# Editing a three-helix minibinder against MraZ

The target is the transcriptional regulator MraZ from a Verrucomicrobiota bacterium, and the starting design is a 70-residue minibinder.

Target sequence: MPAVKSSEPIDYTGHWRHGVDDSRRVMIPARWRPRDPRVQLTLVPWPVGAEDRLLVLPPGRWREMLGRIRSKSLADPRVAALERVIGGTAIQQSLDKVGRICLPETMSTAVGLGKEVELVGRLDKFEIWDPRRYDALSAQDAKLAAEALKEMEL

Starting design: SKSLEEIFEDRFEEYRRNGLDESTMARYLLLSANILYIEADEDDPEYKEEVERILDRFMEYEEEVRRREQ

Here is the predicted structure of the unmutated complex.
């Protein structure tokens, strides 16, 4: 059997509803945990209204996001502002011994997270949502996907 | 539905009500505006222009707050 490398990508599939403990920690599903516990996941708040959520990015995906931002012109002061704000708000963490990460208070407030969250797989990353917001958007996504499949069956 | 200005005013008030200090609010409001900017469709110039106005406003606000704290 081939050796499993510590940097091998994880497929983030599924979704789980889970409590946040008194220390603001949430358990990450075992399938989503890096094999090397020193690997750092990057938490990025994404306050965009109906889709308010935290992004949780493994190192490869984080580097990809940085690359996309840097590919835009840095002469644009708006791009410069984005780099400053993401750099000042993103937090990197390793999982603790039992597979938990901390959801900092200000970050949770910024995207409306409470004592219960939805952990949502997005293939090459996962996200953390308020459960009611996820439920509302999940219903909308199912409708849009059904419409797209009808168009593809031309 | 609400204009982008109304959406951001609502978010500002929500953050204040939830106890975020002004420096923290300014950073998250600017982040929100920046995300809309990078995601705005180049083929919708009216929307992109509205987002740019909101983004510029919150860039000025965040800079002002930073200066006051220096």
């Amino acid at each position: 059997m081939p050796a499993v490398k510590s940097s091998e990508p994880i497929d983030y599939t599924g979704h789980w509803r889970h409590g946040v403990d008194d220390s603001r920690r949430v358990m990450i599903p075992a399938r989503w945990r890096p094999r090397d516990p020193r690997v750092q996941l990057t938490l990025v708040p994404w306050p965009v209204g109906a889709e308010d959520r935290l992004l949780v990015l493994p190192p490869g995906r984080w580097r990809e996001m940085l690359g996309r931002i840097r590919s835009k012109s840095l002469a644009d002061p708006r791009v410069a502002a984005l780099e400053r704000v993401i750099g000042g708000t993103a937090i990197q963490q390793s999982l603790d011994k039992v597979g938990r990460i901390c959801l900092p208070e200000t970050m949770s407030t910024a995207v409306g997270l409470g004592k219960e969250v939805e952990l949502v797989g997005r293939l090459d990353k996962f996200e953390i949502w308020d459960p009611r917001r996820y439920d509302a958007l999940s219903a909308q996504d199912a409708k849009l996907a059904a419409e797209a499949l009808k168009e593809m069956e031309l | 539905s609400k204009s982008l200005e109304e959406i951001f005013e609502d978010r500002f008030e929500e953050y204040r009500r939830n106890g975020l200090d002004e420096s923290t609010m300014a950073r998250y409001l600017l982040l929100s505006a920046n995300i809309l900017y990078i995601e705005a469709d180049e083929d919708d110039p009216e929307y992109k222009e509205e987002v740019e106005r909101i983004l510029d406003r919150f860039m000025e606000y965040e800079e002002e707050v930073r200066r006051r704290e220096q």

The binder's second helix lies across the target's Pro45 to Val48 stretch and its helical residues Leu82 and Val85. The first helix reaches target Asp52, Thr109 and Ala110, while the third sits against target Arg78.

Structures and outcomes here all come from computer predictions, with nothing measured. Each candidate is compared with the parent sequence, meaning the best design so far.

## Y15F and R66K

Binder Tyr15 rests on target Ala110 and hydrogen-bonds to its backbone, while binder Arg66 lies near the like-charged target Arg84. What do phenylalanine and lysine do here?

The pair is predicted to impair binding severely. Phe15 still touches Ala110 but has no hydroxyl for the hydrogen bond, a plausible cost. Lys66 makes no lasting contact.

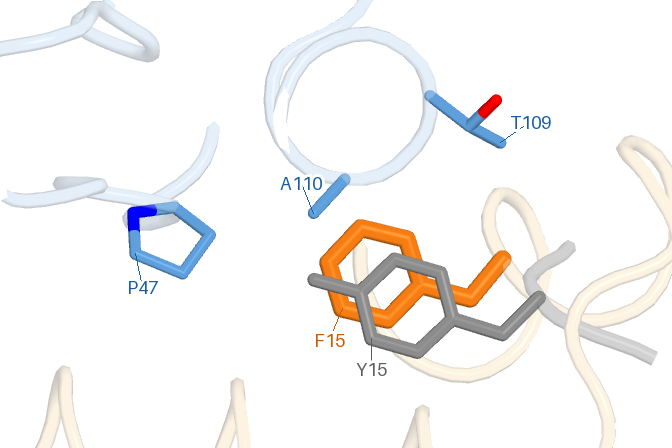
Y15F beside target Pro47, Thr109 and Ala110, with the old side chain gray, the new one orange and target residues blue. In every panel, a dashed line is a polar contact in that particular model; the discussion ignores those that don't recur across predictions.

## L55I

Binder Leu55, in the third helix, leans on target Arg78. How does its isomer fare?

Isoleucine is predicted to destabilize the complex greatly. It still meets Arg78, but binder Met59 loses that residue and binder Tyr37 loses its hydrogen bond to target Asp76. Branching nearer the backbone may disturb the surrounding packing.

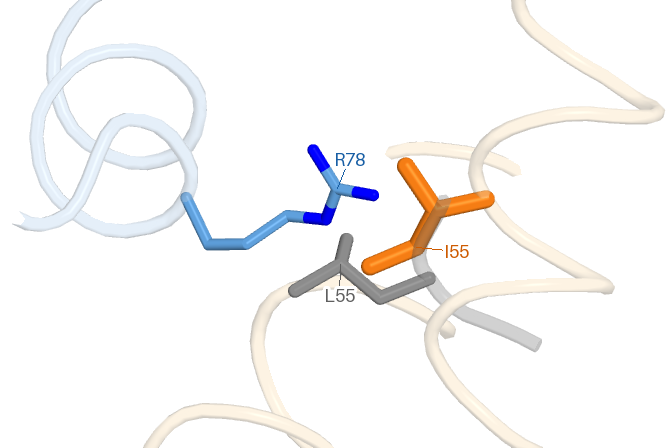
L55I next to target Arg78.

## Y15W and I38L

Binder Tyr15 bonds to the backbone of target Ala110, and binder Ile38 touches target Lys72 and Leu82. What happens with tryptophan and leucine?

Together they are predicted to impair binding. Trp15 keeps the hydrogen bond and adds target Pro47, but Leu38 loses Lys72, and several other contacts disappear. Either edit could be responsible.

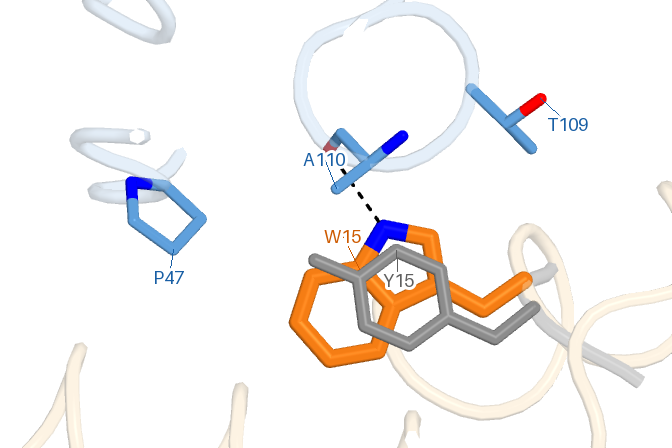
Y15W with target Pro47, Thr109 and Ala110.

## R11Y

Binder Arg11 lies against target Pro47, forms a salt bridge with Asp52 and hydrogen-bonds to the Ala110 backbone. Can tyrosine take its place?

The swap is predicted to destabilize the complex. Tyr11 hydrogen-bonds to Asp52 and the target backbone from Pro47 to Gly49, yet both it and binder Tyr15 lose their bonds to Ala110. Neutral contacts apparently cannot replace arginine's charge and reach.

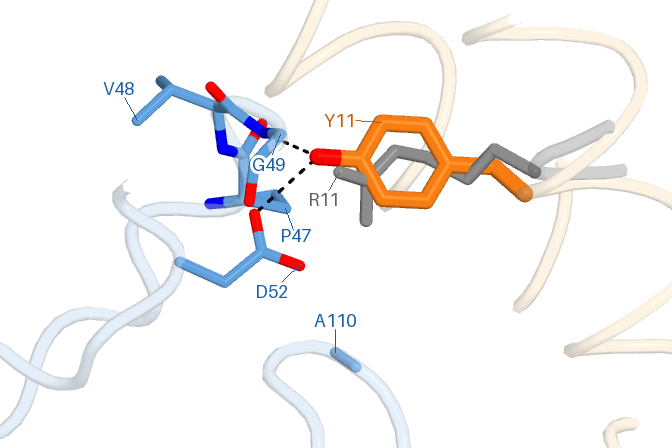
R11Y among target Pro47, Val48, Gly49, Asp52 and Ala110.

## R11M and L20F

Binder Arg11 links target Asp52 and Ala110, and binder Leu20, in a loop, touches target Thr106 and Thr109. How do methionine and phenylalanine compare?

This candidate is predicted to impair binding sharply. Met11 lies along target Pro47 to Gly49, and Phe20 trades Thr106 for Ala110. Losing arginine's polar bonds probably matters, though L20F may contribute.

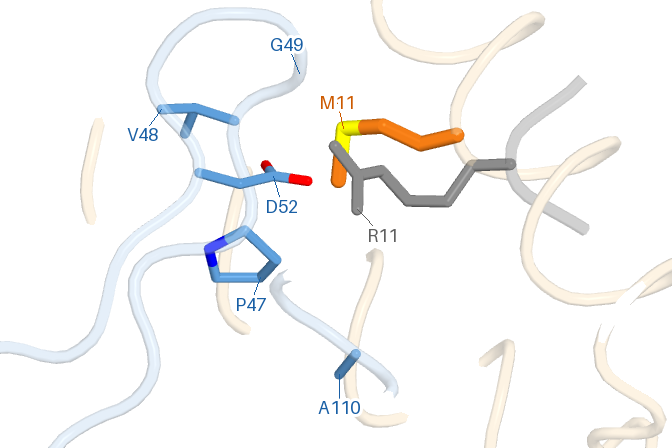
R11M near target Pro47, Val48, Gly49, Asp52 and Ala110.

## Y15F

Binder Tyr15 offers its hydroxyl to the backbone of target Ala110. What if only that group is removed?

Even alone, the edit is predicted to destabilize the complex severely. The ring stays on Ala110, but the hydrogen bond goes and binder Leu20 leaves target Thr106. This suggests the hydroxyl anchors the region, and Y15F could account for the earlier result with R66K.

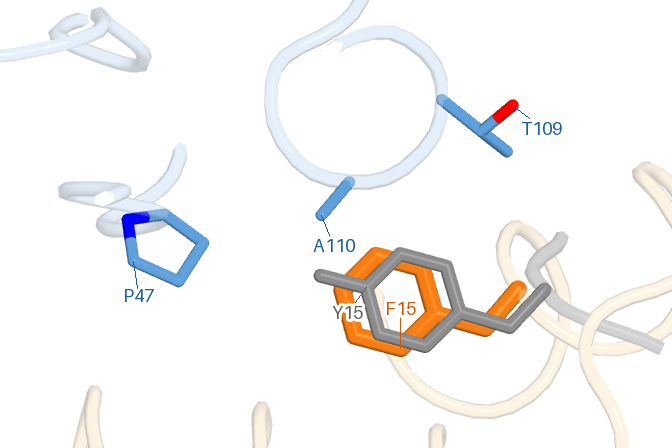
Y15F beside target Pro47, Thr109 and Ala110.

## Y28M

Binder Tyr28 spans target Pro45, Thr89, Thr106 and Ala110. Does this spot need a ring?

Methionine is predicted to leave binding essentially unchanged, and the parent sequence stays. Met28 keeps all those partners except Thr106, so a flexible nonpolar chain seems to fill the space adequately.

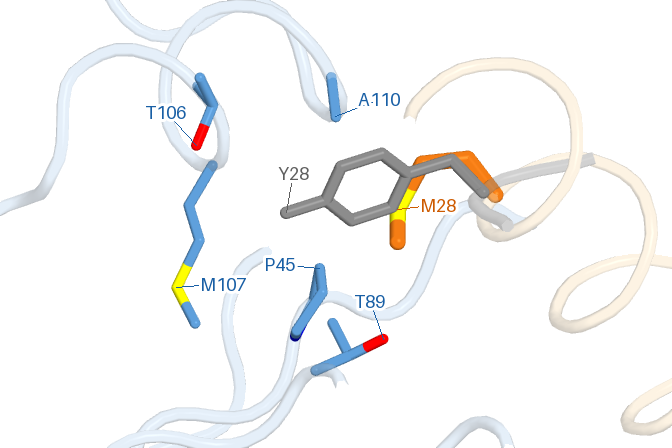
Y28M amid target Pro45, Thr89, Thr106, Met107 and Ala110.

## T24M and E52Y

Binder Thr24 only grazes target Thr106, while binder Glu52 rests against target Arg78. What comes of enlarging both?

The combination is predicted to impair binding. Met24 reaches Thr106 as binder Leu20 loses it, and Tyr52 stays on Arg78. Removing a negative charge beside that arginine may be the cost, but the edits are not tested separately.

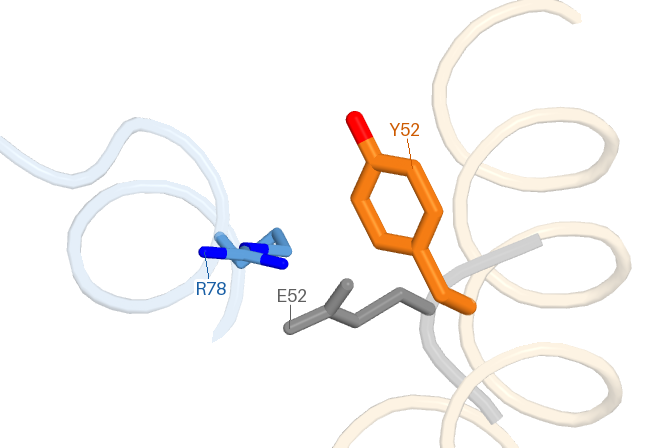
E52Y against target Arg78.

## I35L and M59E

Binder Ile35 sits on target Trp46 and Val48, and binder Met59 covers target Pro77, Arg78 and Ala81. How do leucine and glutamate fit?

They are predicted to destabilize the complex. Leu35 adds target Leu82, while Glu59 exchanges methionine's packing for a salt bridge to Arg78. That nonpolar cover may be worth more than the charge pair, although I35L could share the blame.

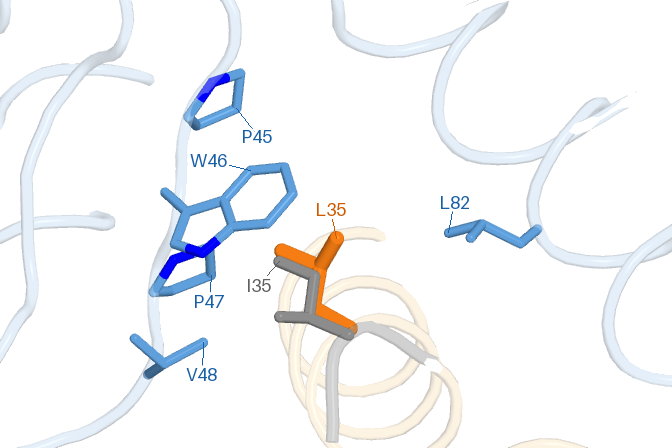
I35L with target Pro45, Trp46, Pro47, Val48 and Leu82.

## T24V

Binder Thr24 makes only glancing contact with target Thr106. Does replacing its hydroxyl with a methyl matter?

Valine is predicted to have no real effect on binding and is not kept. It also just brushes Thr106, probably because it is no longer than threonine.

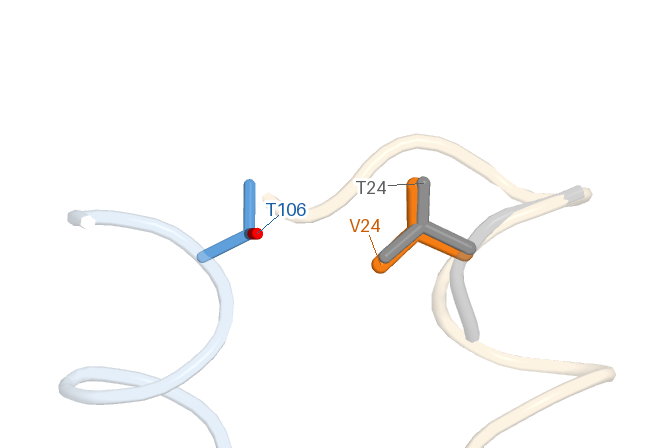
T24V near target Thr106.

## I38F

Binder Ile38 meets target Lys72 and Leu82. What does an aromatic ring do there?

Phenylalanine is predicted to improve binding, and this candidate becomes the parent sequence. Phe38 keeps the same partners, perhaps covering the leucine and the lysine's carbon chain more fully. Elsewhere, binder Glu62 gains a salt bridge to target Arg84, and binder Tyr37 loses its bond to target Asp76.

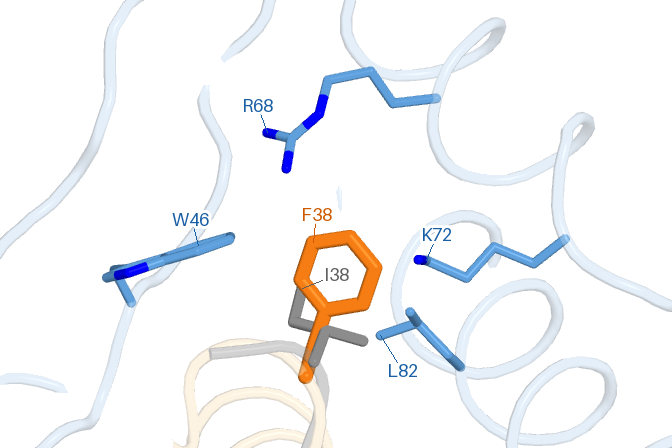
I38F among target Trp46, Arg68, Lys72 and Leu82.

## N34S

In the new parent sequence, binder Asn34 lies against target Leu82. Will a smaller polar residue serve?

Serine is predicted to destabilize the complex greatly. It still touches Leu82, but farther away binder Arg11 loses its bond to target Ala110. A short side chain may fill this nonpolar patch poorly, though the local contacts do not explain so large an effect.

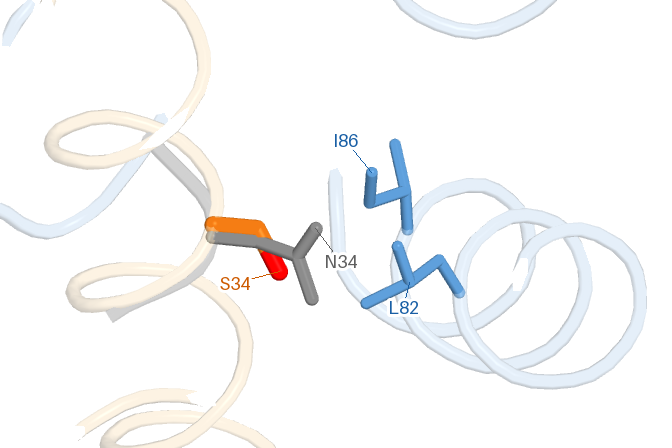
N34S by target Leu82 and Ile86, with the old binder laid onto the new pose.

## I35A and R66N

Binder Ile35 contacts target Trp46 and Val48, and binder Arg66 faces target Arg84. What follows from shortening both?

These edits are predicted to impair binding badly. Ala35 loses Val48, Asn66 has no consistent partner, and binder Arg11 lets go of target Ala110. A gap at position 35 is a likely cause, though R66N cannot be excluded.

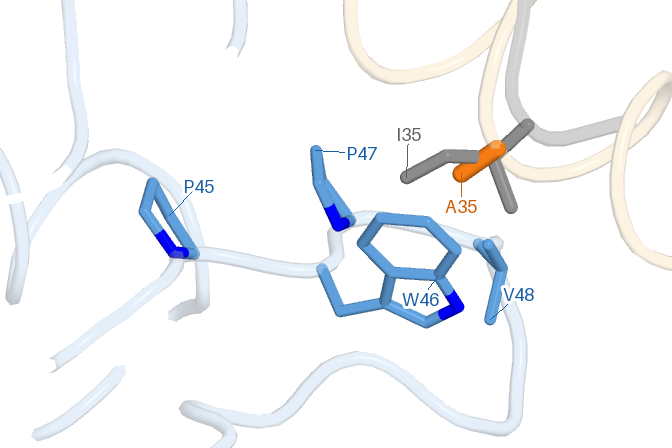
I35A beside target Pro45, Trp46, Pro47 and Val48.

## F38Y and M59Q

Binder Phe38 touches target Lys72 and Leu82, while binder Met59 lies over target Pro77, Arg78 and Ala81. How do more polar counterparts behave?

The pair is predicted to destabilize the complex. Tyr38 adds target Ile69 and Val79, but Gln59 scarcely reaches the target, and binder Glu62 loses its salt bridge. As with M59E, lost methionine packing is a suspect, without being isolated.

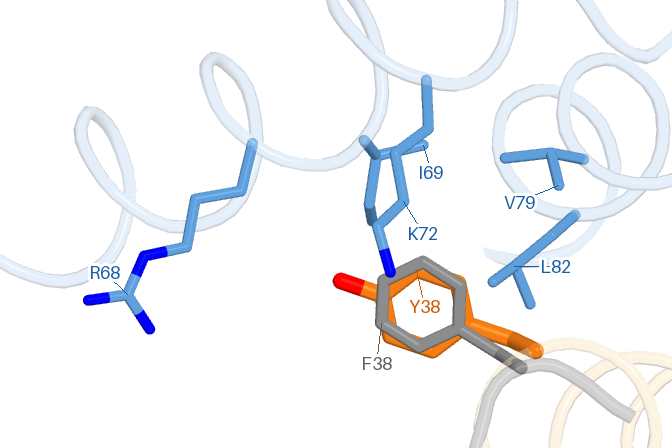
F38Y with target Arg68, Ile69, Lys72, Val79 and Leu82.

## T24E and N34L

Binder Thr24 skims target Thr106, and binder Asn34 rests on target Leu82. What do glutamate and leucine bring?

Together they are predicted to improve binding, and both join Phe38 in the parent sequence. Glu24 settles against Thr106, while Leu34 spreads across target Arg78, Ala81 and Leu82. Leucine plausibly suits that largely nonpolar surface, but the gain belongs to the pair.

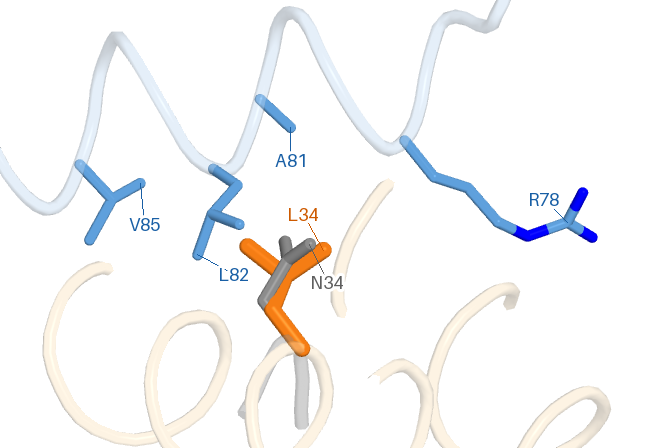
N34L against target Arg78, Ala81, Leu82 and Val85.

## L55P and E62D

Binder Leu55 touches target Arg78, and binder Glu62 pairs with target Arg84. How does the third helix respond to proline and aspartate?

This candidate is predicted to impair binding drastically. The model cannot place the binder reliably, so its new contacts are unknown. Proline within a helix removes a backbone hydrogen bond and may distort the fold, while aspartate has less reach than glutamate.

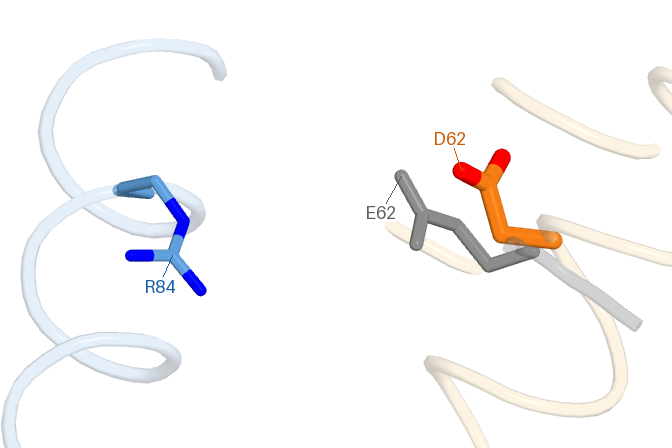
E62D near target Arg84.

## P45V

The binder's own Pro45, in its third helix, has no persistent target contact. Does its identity matter?

Valine is predicted to destabilize the complex severely. It finds no regular partner either, yet the binder shifts and its Arg11 loses the bond to target Ala110. The effect looks indirect, perhaps because proline helps set the start of the helix.

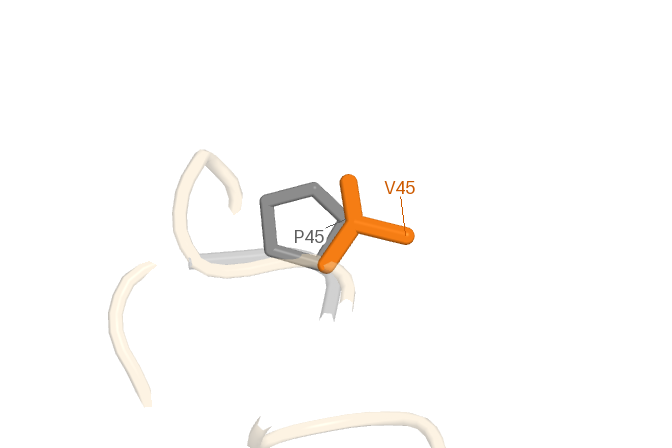
P45V, with the old binder laid onto the new pose and no target residue close enough to draw.

## S23A and R27I

Binder Ser23 makes no sustained target contact, and binder Arg27 lightly brushes target Val85 and Thr89. What if both become nonpolar?

The change is predicted to impair binding greatly. Ala23 remains without a partner and Ile27 meets Thr89, but the binder moves, taking its Leu31 off target Pro45 and Pro47. The new packing may come at the expense of that central fit.

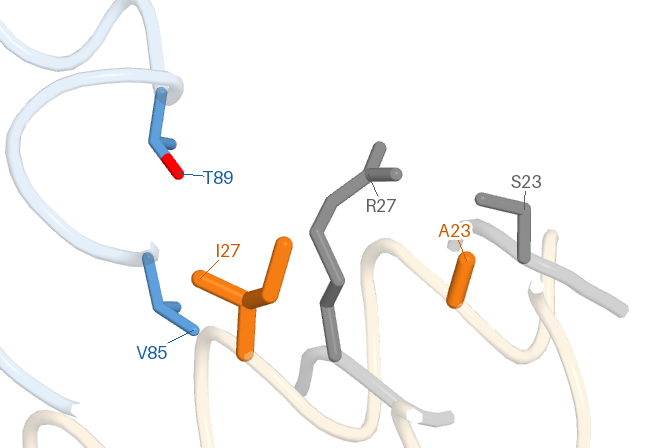
R27I and S23A, with target Val85 and Thr89.

## What MraZ wants from a binder

The best design overall carries T24E, N34L and I38F. It is predicted to bind better than the start, with a confidently modelled interface.

Final design: SKSLEEIFEDRFEEYRRNGLDESEMARYLLLSALILYFEADEDDPEYKEEVERILDRFMEYEEEVRRREQ

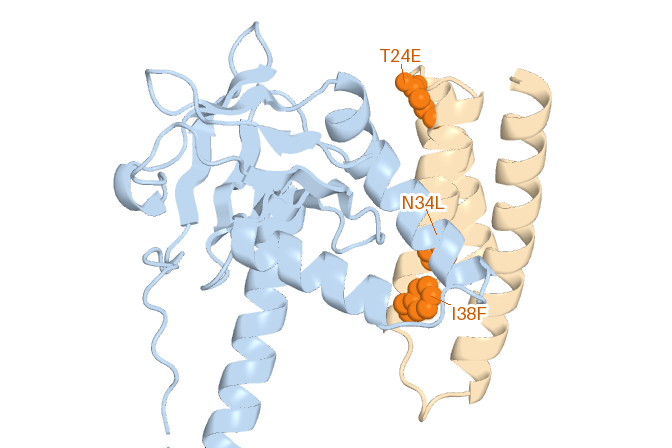
The final complex, with the target pale blue, the binder pale orange and side chains that differ from the start as orange spheres.

The predictions favor polar anchors on the binder's first helix: Arg11 for target Asp52 and the Ala110 backbone, and Tyr15 with its hydroxyl for that same backbone.

Along the second helix they favor substantial nonpolar side chains, with Leu31 and Ile35 on the target's Pro45 to Val48 stretch, and Phe38 and Leu34 around target Leu82. Leu34 is supported only in company with Glu24. Binder position 28 accepts tyrosine or methionine.

On the third helix, the preferred arrangement surrounds target Arg78 with Leu55, Met59 and an acidic Glu52, while Glu62 pairs with target Arg84. Apart from Leu55, that evidence comes from combined edits.

The predictions argue against stripping the polar anchors, shrinking binder residues 34 or 35, putting isoleucine or proline at 55, and replacing the binder's Pro45 with valine. Extra contacts alone are a poor guide, since several candidates gain them and are still predicted to bind worse.